# Reading a Helical Interface, One Round at a Time

The target is 1D-myo-inositol 2-acetamido-2-deoxy-alpha-D-glucopyranoside deacetylase from bacteria, possibly a single domain of it.

Target sequence: MLERSIIISAHPDDEVLWFSSILDKVDGVVVCFLDCKSKSVWGPGRKRSLSDYPLRNISCLEIDESETFNGADWKNPVITKIGLEISNKNVSDKKYQENYVKLREGLRSKLMGCYNVFTHNPWGEYGHEDHIQIYRVVKELQTEIKFNLWFTNYCSNRSVNLMLRYISGFDSEYVTLKTNKILASSIKNLYLKNRCWTWYDDWEWFNEESFMEDKSSQERFHAYGHIFPLNLIKVEY

Starting design, an 83-residue minibinder: MSKAEKLEEILIKVLLAFQDYRQNGGDLEKLLEELRKIAEETEDKEVKERIEEFIKESENKGITDYAHSLIGFIMSRILELEE

A model of the two together, with the target as the first chain:
């Protein structure tokens, strides 16, 4: 059982896209972002969707998106002890940097008293800068707050390269769970109804998903015992 | 394309083959057929031989932890070629 567990996800829809197997089993779900100023219908639609959400344990930090998707220089990632650091185009992005601080302050109280924290993977599922930022904030907070950290098994053609460099330092312990396709479909329909489903309309959930425990110890080992099952997705960038 | 980039394409194909096996019913014969095709198009001799070895072992012993070893070997080989 996932007692004292929490999901930390970026945008409304990410919680159901990447965490549907545990979405109705954790004690809390936090969605970090709400408004996207360049997409005027998303903020109001997301707020209605969260208000009408079929689970009672969801909350939102209501942080504005910095709108950084695809802004990073993915040819030159910077690997740090708390994950991939975005460089070049987005390093000077004031809003993205301000969001790091807002995330850290907003998540600190949410993570207190949790045993198991589930969040985005270090390569951002398909290489989304906001997903990477959330992993980094949660990982930094893990130095202050004691909890077990788990991340998703989703990747794409872009992020496989990022994963190659990063996952070599992780423990291979993981859990595999069935996705909740019925609940996920109902939540997708809620976001579609409110015109804020930002993912593919024809998306079909995988039958299973996995979460790897982030034991980013100093041990480095490749591959043979470290590769957990991956859900490789096609993304158009 | 660099040698590493070509192997990344091979890695994607191998990952997709195992993904199909795990997500859609576990048909070992179909998996091994797909891996044979991938081995035929693999130019890197070490990776090709490793895929063929996996096929041979799996025909005799079924799928065990050899999948992790194959995927990991390909990843390690890609990183080696990038040096």

Every structure and every binding outcome described here was computed by a prediction model; none was measured.

## Helix 1 beside target residues 206 and 230–232

The first round took the starting design as the parent and combined three mutations: L11E and Q19M on helix 1, and I71L on helix 4. The set was predicted to be severely damaging, so the parent stayed. In the parent, the binder's Leu11 touched target Leu164, and its Ile71 touched target Ile227. Its Gln19 lay against target Phe206, Asn231 and Leu232, and its side chain hydrogen-bonded to the backbone of Leu232. The variant had no dependable modelled placement, so its new contacts cannot be read. One likely contributor is L11E, which would set a charge beside a greasy leucine.

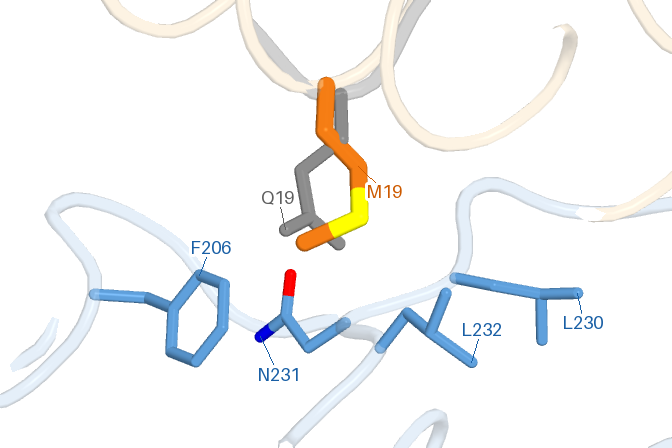
Q19M laid onto the earlier design's pose, with the old side chain in gray, the new one in orange and target residues Phe206, Leu230, Asn231 and Leu232 in blue. Dashes in these pictures mark polar contacts in a single prediction; only those that persist from model to model count as bonds in the text.

Round 2 returned to the same parent with Q19L, S69V and I78W. It strongly underperformed in silico, and the parent was kept. Gln19 had the contacts just described. On helix 4, the binder's Ser69 touched target Tyr224 and its Ile78 touched target Leu164. Again the model settled on no reliable pose. A leucine side chain cannot hydrogen-bond, so losing the link to the Leu232 backbone may have contributed, though the three changes cannot be separated.

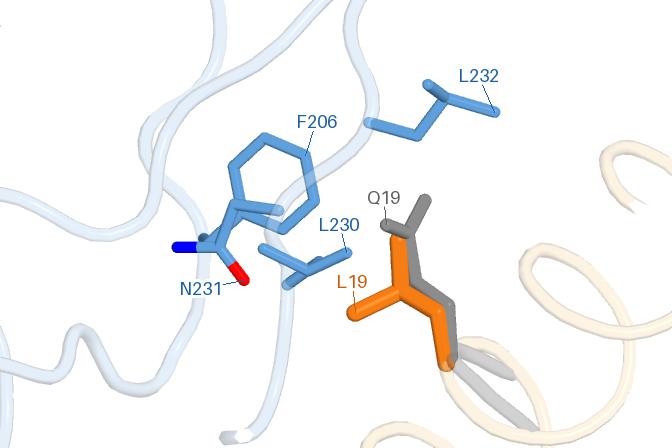
Q19L laid onto the earlier design's pose, near target residues Phe206, Leu230, Asn231 and Leu232.

Round 3 placed three mutations along helix 1: L15I, Q19H and Q23F. Predicted binding was greatly reduced, and the parent did not change. The parent's Leu15 rested on target Leu230. Its Gln23 touched target Phe206 and hydrogen-bonded to Asn207 through both its side chain and its own backbone. No trustworthy pose emerged for the variant. Phenylalanine has no side-chain group to replace glutamine's hydrogen bond, which may be part of the cost.

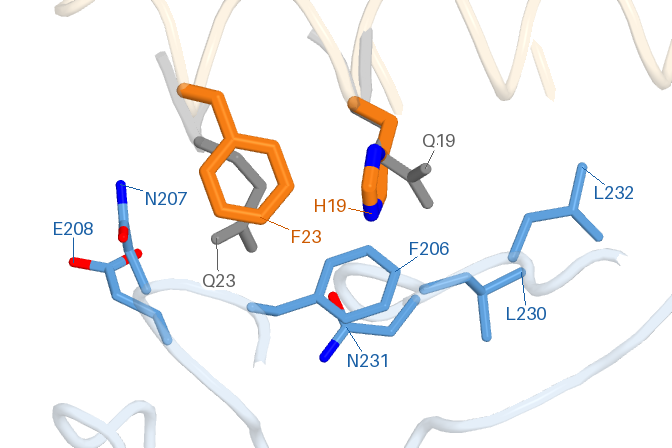
Q19H and Q23F laid onto the earlier design's pose, near target residues Phe206, Asn207, Glu208, Leu230, Asn231 and Leu232.

Round 4 tested Q19Y with S69M and S76Y, the last two on helix 4. This set was predicted to be damaging, plainly but less drastically than the earlier ones, and the parent remained. Here the contacts could be read. Tyr19 kept target Phe206 but lost Asn231, Leu232 and the backbone hydrogen bond. Met69 still touched target Tyr224, while Tyr76 gained contact with target Arg220 and Phe221. Elsewhere, the binder's Glu8 lost its hydrogen bond to target Asn161, and its Arg22 lost one to the backbone of Leu230. The new aromatic contacts apparently did not repay the lost polar ones.

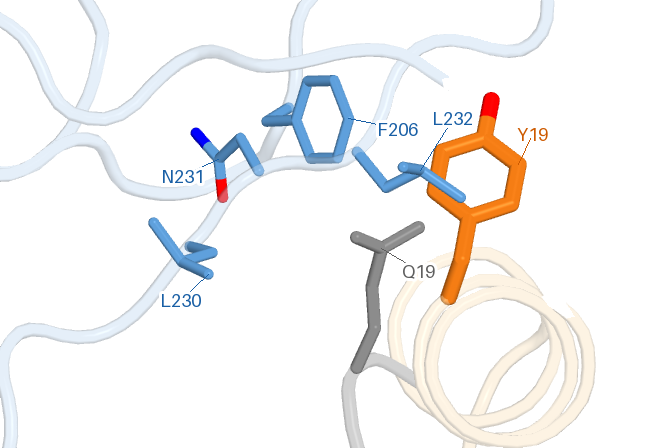
Q19Y near target residues Phe206, Leu230, Asn231 and Leu232.

## Helices 1 and 4 working together

Round 5 paired L15I on helix 1 with H68Y on helix 4. The pair outperformed the parent in silico and became the new parent. Ile15 kept target Leu230 and added Leu232. His68 had hydrogen-bonded to the backbone of target Ile227; Tyr68 gave that up and lay against target Pro229 instead. The binder's Arg22 gained a hydrogen bond to target Asn231, while Ser69 lost its contact with Tyr224. Tyrosine's larger aromatic ring probably suits the proline, but the pair was tested together, so neither mutation can claim the gain.

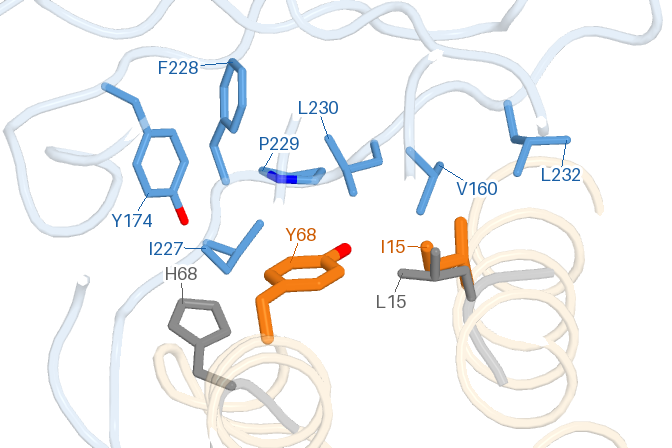
H68Y and L15I near target residues Val160, Tyr174, Ile227, Phe228, Pro229, Leu230 and Leu232.

Round 6 built on that parent with Q19N and Q23D on helix 1 and E82R near the end of helix 4. Predicted binding was improved, and all three mutations were carried forward. Asn19 kept target Phe206, and its side chain hydrogen-bonded to the backbones of both Leu230 and Leu232. Asp23 held target Phe206 and Asn207, with hydrogen bonds from both its side chain and its backbone to Asn207. Glu82 had formed a salt bridge with target Arg165; Arg82 instead hydrogen-bonded to Asn161, side chain and backbone, and touched Leu164. There were losses too: Arg22 no longer reached Pro229 or the Leu230 backbone, and Met75 left Met163. The shared feature of the three replacements is that each could still hydrogen-bond, which may explain the gain better than any one of them.

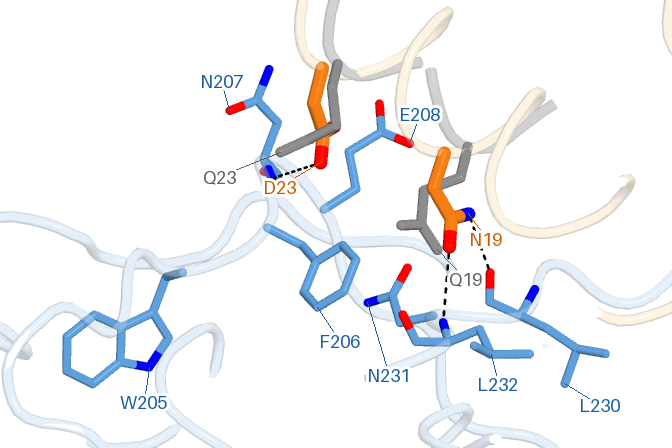
Q19N and Q23D near target residues Trp205, Phe206, Asn207, Glu208, Leu230, Asn231 and Leu232.

Round 7 changed N24K, in a loop, and E40A, on helix 2. Both were predicted to be tolerated: the result was about level with the parent, which stayed in place. Neither position held a steady contact with the target before or after. With nothing at the interface disturbed, a flat result is what one would expect.

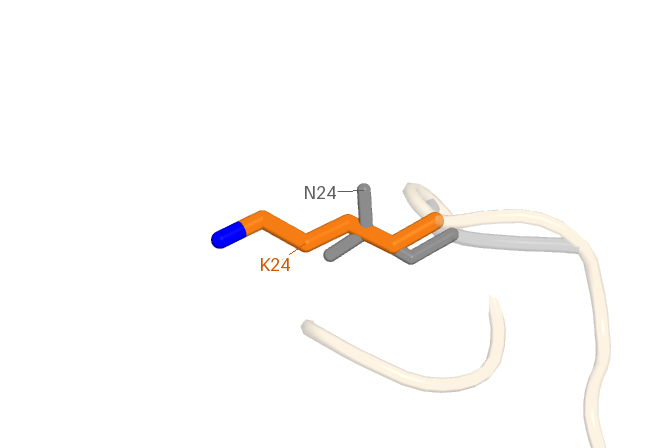
N24K, with no target residue close enough to be drawn.

Round 8 combined I12E and D23H on helix 1 with Y68W on helix 4. It was predicted to be severely damaging, and the parent was retained. Ile12 had been in contact with target Asn157, Val160 and Leu232; Glu12 kept only a marginal touch on Asn157. His23 held on to Phe206 and the Asn207 hydrogen bonds, and even added contacts with target Glu208 and Asn231. Trp68 kept the same two neighbors as Tyr68, Ile227 and Pro229. The clearest loss was therefore at position 12, where a charged side chain probably fits poorly beside valine and leucine.

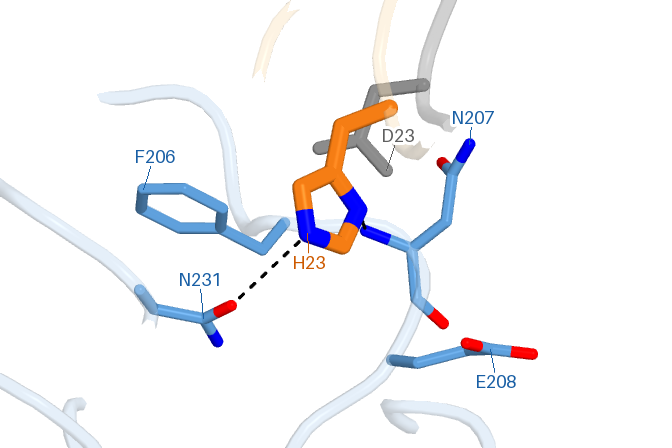
D23H near target residues Phe206, Asn207, Glu208 and Asn231.

## Helix 4 over target residues 220–229

Round 9 joined I63A, in a loop, with S76P on helix 4. Predicted binding was essentially unchanged, and the parent stayed. Residue 63 had no steady target contact in either form. Ser76 had only grazed target Ala223 and Gly225, whereas Pro76 reached Ile167 and Phe221. Meanwhile, the binder's Ile12 lost Val160. Proline often disturbs helices, so its acceptance here is a mild surprise that the contacts do not explain.

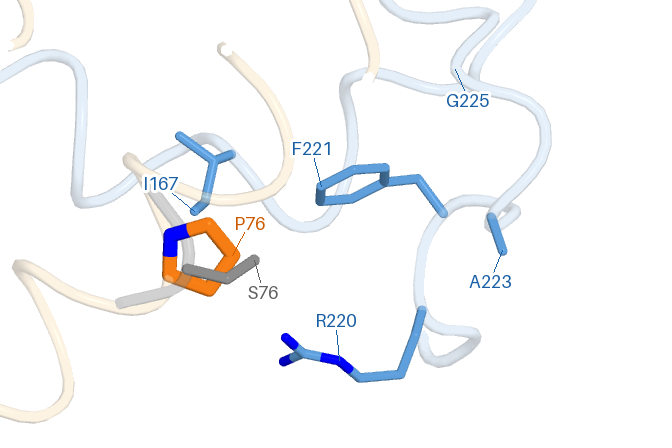
S76P near target residues Ile167, Arg220, Phe221, Ala223 and Gly225.

Round 10 tried D23N on helix 1, K56R on helix 3 and Y68N on helix 4. The set performed about as well as the parent in silico, so nothing was carried forward. Asn23 kept Phe206 and its hydrogen bonds to Asn207. Residue 56 did not steadily touch the target either way. Asn68 replaced the tyrosine's contact with Pro229 by hydrogen bonds to target Tyr174 and the Ile227 backbone, while touching Ile227 and Phe228. Arg82 lost Leu164. Asparagine is close to aspartate in size and still polar, which may be why position 23 accepted the loss of charge.

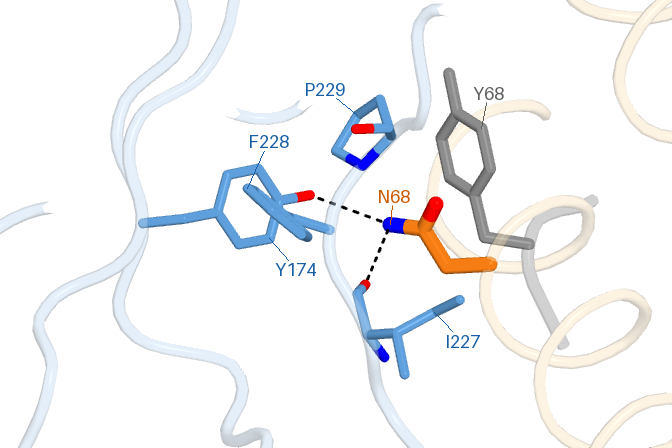
Y68N near target residues Tyr174, Ile227, Phe228 and Pro229.

## The polar positions 23 and 82

Round 11 paired D23W on helix 1 with S69F on helix 4. The pair strongly underperformed in silico, and the parent was kept. Trp23 abandoned Phe206 and every hydrogen bond to Asn207, and touched target Trp203 and Lys234 instead. Phe69 made no more than the faint contact with Tyr224 that Ser69 had made. The whole modelled pose shifted, and Ile12 and Ile15 lost contacts with target Asn157, Leu232 and Leu230. Tryptophan is probably too bulky for the place aspartate held.

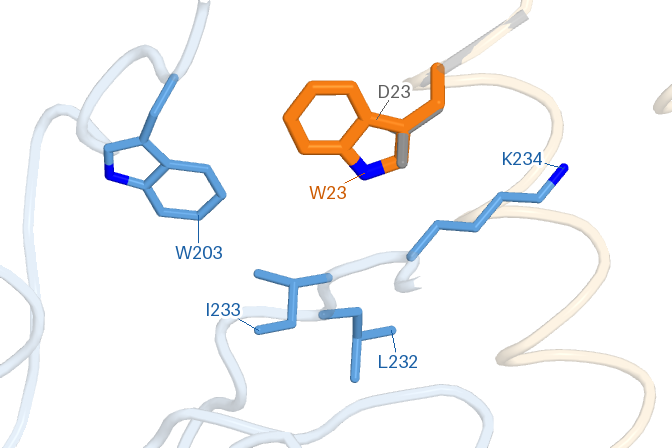
D23W, with the old binder laid onto the new pose, near target residues Trp203, Leu232, Ile233 and Lys234.

Round 12 combined I15L on helix 1 with R82F on helix 4. Predicted binding was greatly reduced, leaving the parent as it was. Leu15 touched the same target residues as Ile15, Leu230 and Leu232. Phe82 kept Leu164 and added Arg165, but lost both hydrogen bonds to Asn161. Glu8 picked up a hydrogen bond to Asn161, and Leu79 lost Ile167. Phenylalanine's inability to hydrogen-bond from its side chain is a plausible cause, although I15L may have contributed.

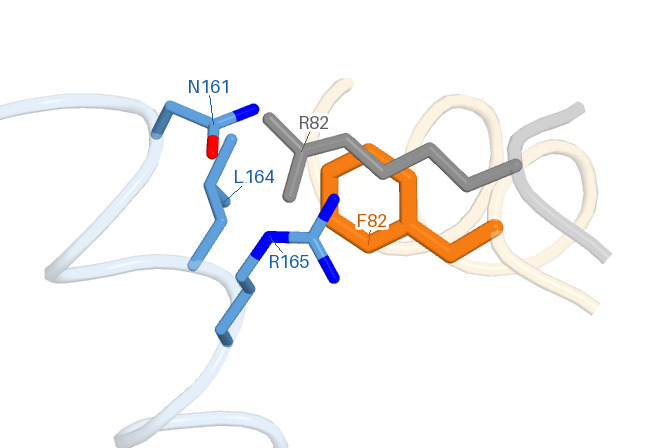
R82F near target residues Asn161, Leu164 and Arg165.

## The hydrophobic contacts of both helices

Round 13 introduced three methionines: I15M on helix 1, and F73M and I78M on helix 4. The set was predicted to be severely damaging, and the parent held. Met15 retained Leu230 and Leu232, and Met78 retained Leu164. Phe73, however, had touched target Tyr224, and Met73 found no steady contact at all. The loss of that aromatic neighbor is the most visible change, though it may not be the whole story.

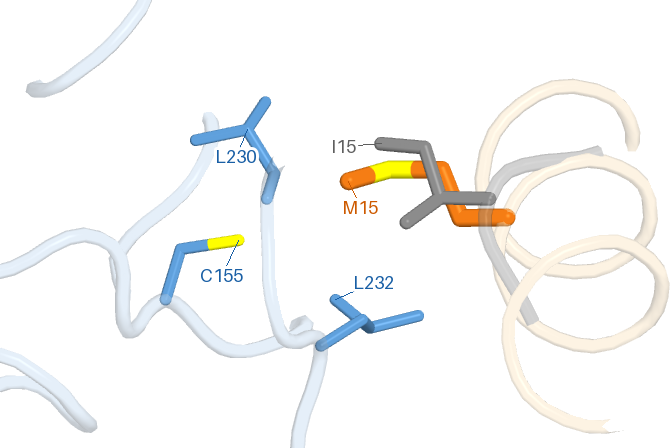
I15M near target residues Cys155, Leu230 and Leu232.

Round 14 put I15M together with D23S, both on helix 1. It fell far short of the parent in silico, and the parent stayed. Met15 again kept its two leucines. Ser23 lost Phe206 and the side-chain hydrogen bond to Asn207, keeping only the one from its backbone. Asn19 also lost its bond to the Leu230 backbone. Serine's side chain is shorter than aspartate's, which may be why it no longer reached.

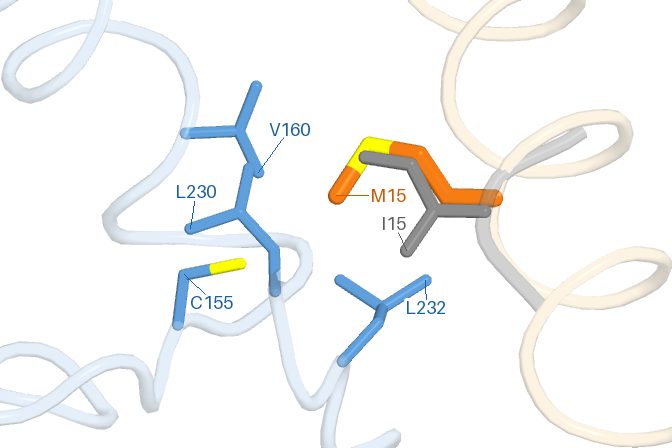
I15M near target residues Cys155, Val160, Leu230 and Leu232.

Round 15 matched L11F on helix 1 with M75E on helix 4. The pair was predicted to be severely damaging, and the parent was unchanged. Phe11 actually gained, touching target Val160, Met163 and Leu164 where Leu11 had only brushed two of them. Glu75 kept Leu164 and hydrogen-bonded to the backbone of His226, but lost Ile167. A charge in this greasy patch is a likely problem, and the extra contacts at position 11 did not make up for it.

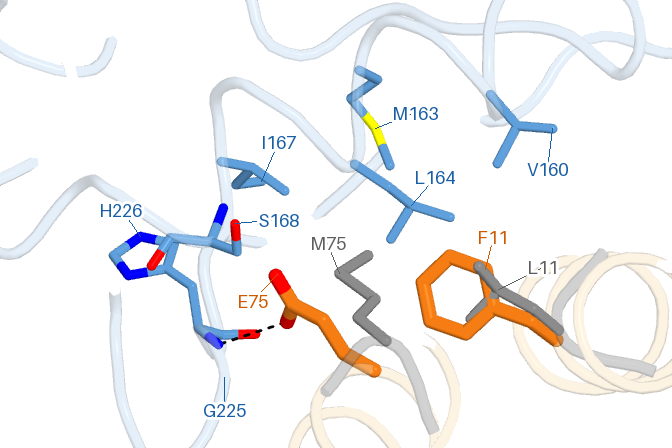
M75E and L11F near target residues Val160, Met163, Leu164, Ile167, Ser168, Gly225 and His226.

The overall best was thus the parent set in round 6, carrying L15I, Q19N, Q23D, H68Y and E82R. It was predicted to outperform the starting design by a large margin.

Final design: MSKAEKLEEILIKVILAFNDYRDNGGDLEKLLEELRKIAEETEDKEVKERIEEFIKESENKGITDYAYSLIGFIMSRILELRE

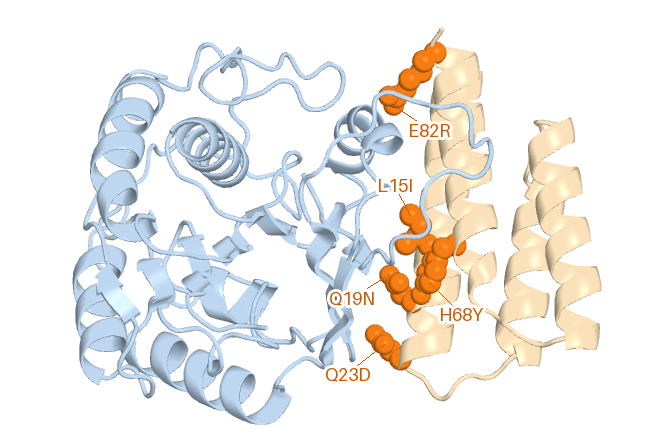
The whole final complex, with the target in pale blue, the binder in pale orange and the side chains that differ from the start as orange spheres.

## What this target wants from a binder

The predictions favor two helices that surround greasy contacts with well-placed polar ones. Mutations were always tested in groups, so each lesson is a tendency rather than a proof.

On helix 1, position 19 favors a small polar side chain: asparagine reached the backbones of target Leu230 and Leu232, while methionine, leucine, histidine and tyrosine all appeared in losing sets. Position 23 favors aspartate, with asparagine tolerated, to hold target Asn207; phenylalanine, tryptophan, histidine and serine all sat in sets that lost. Position 12 should stay hydrophobic. Isoleucine looks best at 15, but leucine and methionine made the same contacts there, so the contacts do not say why.

On helix 4, position 68 favors tyrosine beside target Ile227 and Pro229, with asparagine a tolerated alternative. Arginine suits 82, where it hydrogen-bonds to target Asn161. Positions 73, 75 and 78 are best left as phenylalanine, methionine and isoleucine, facing target Tyr224, Leu164 and Ile167.

What to avoid is a negative charge at 11, 12 or 75, and bulk at 23. Positions 24, 40, 56 and 63, which do not steadily touch the target, were predicted to tolerate change and offer little to gain at the interface.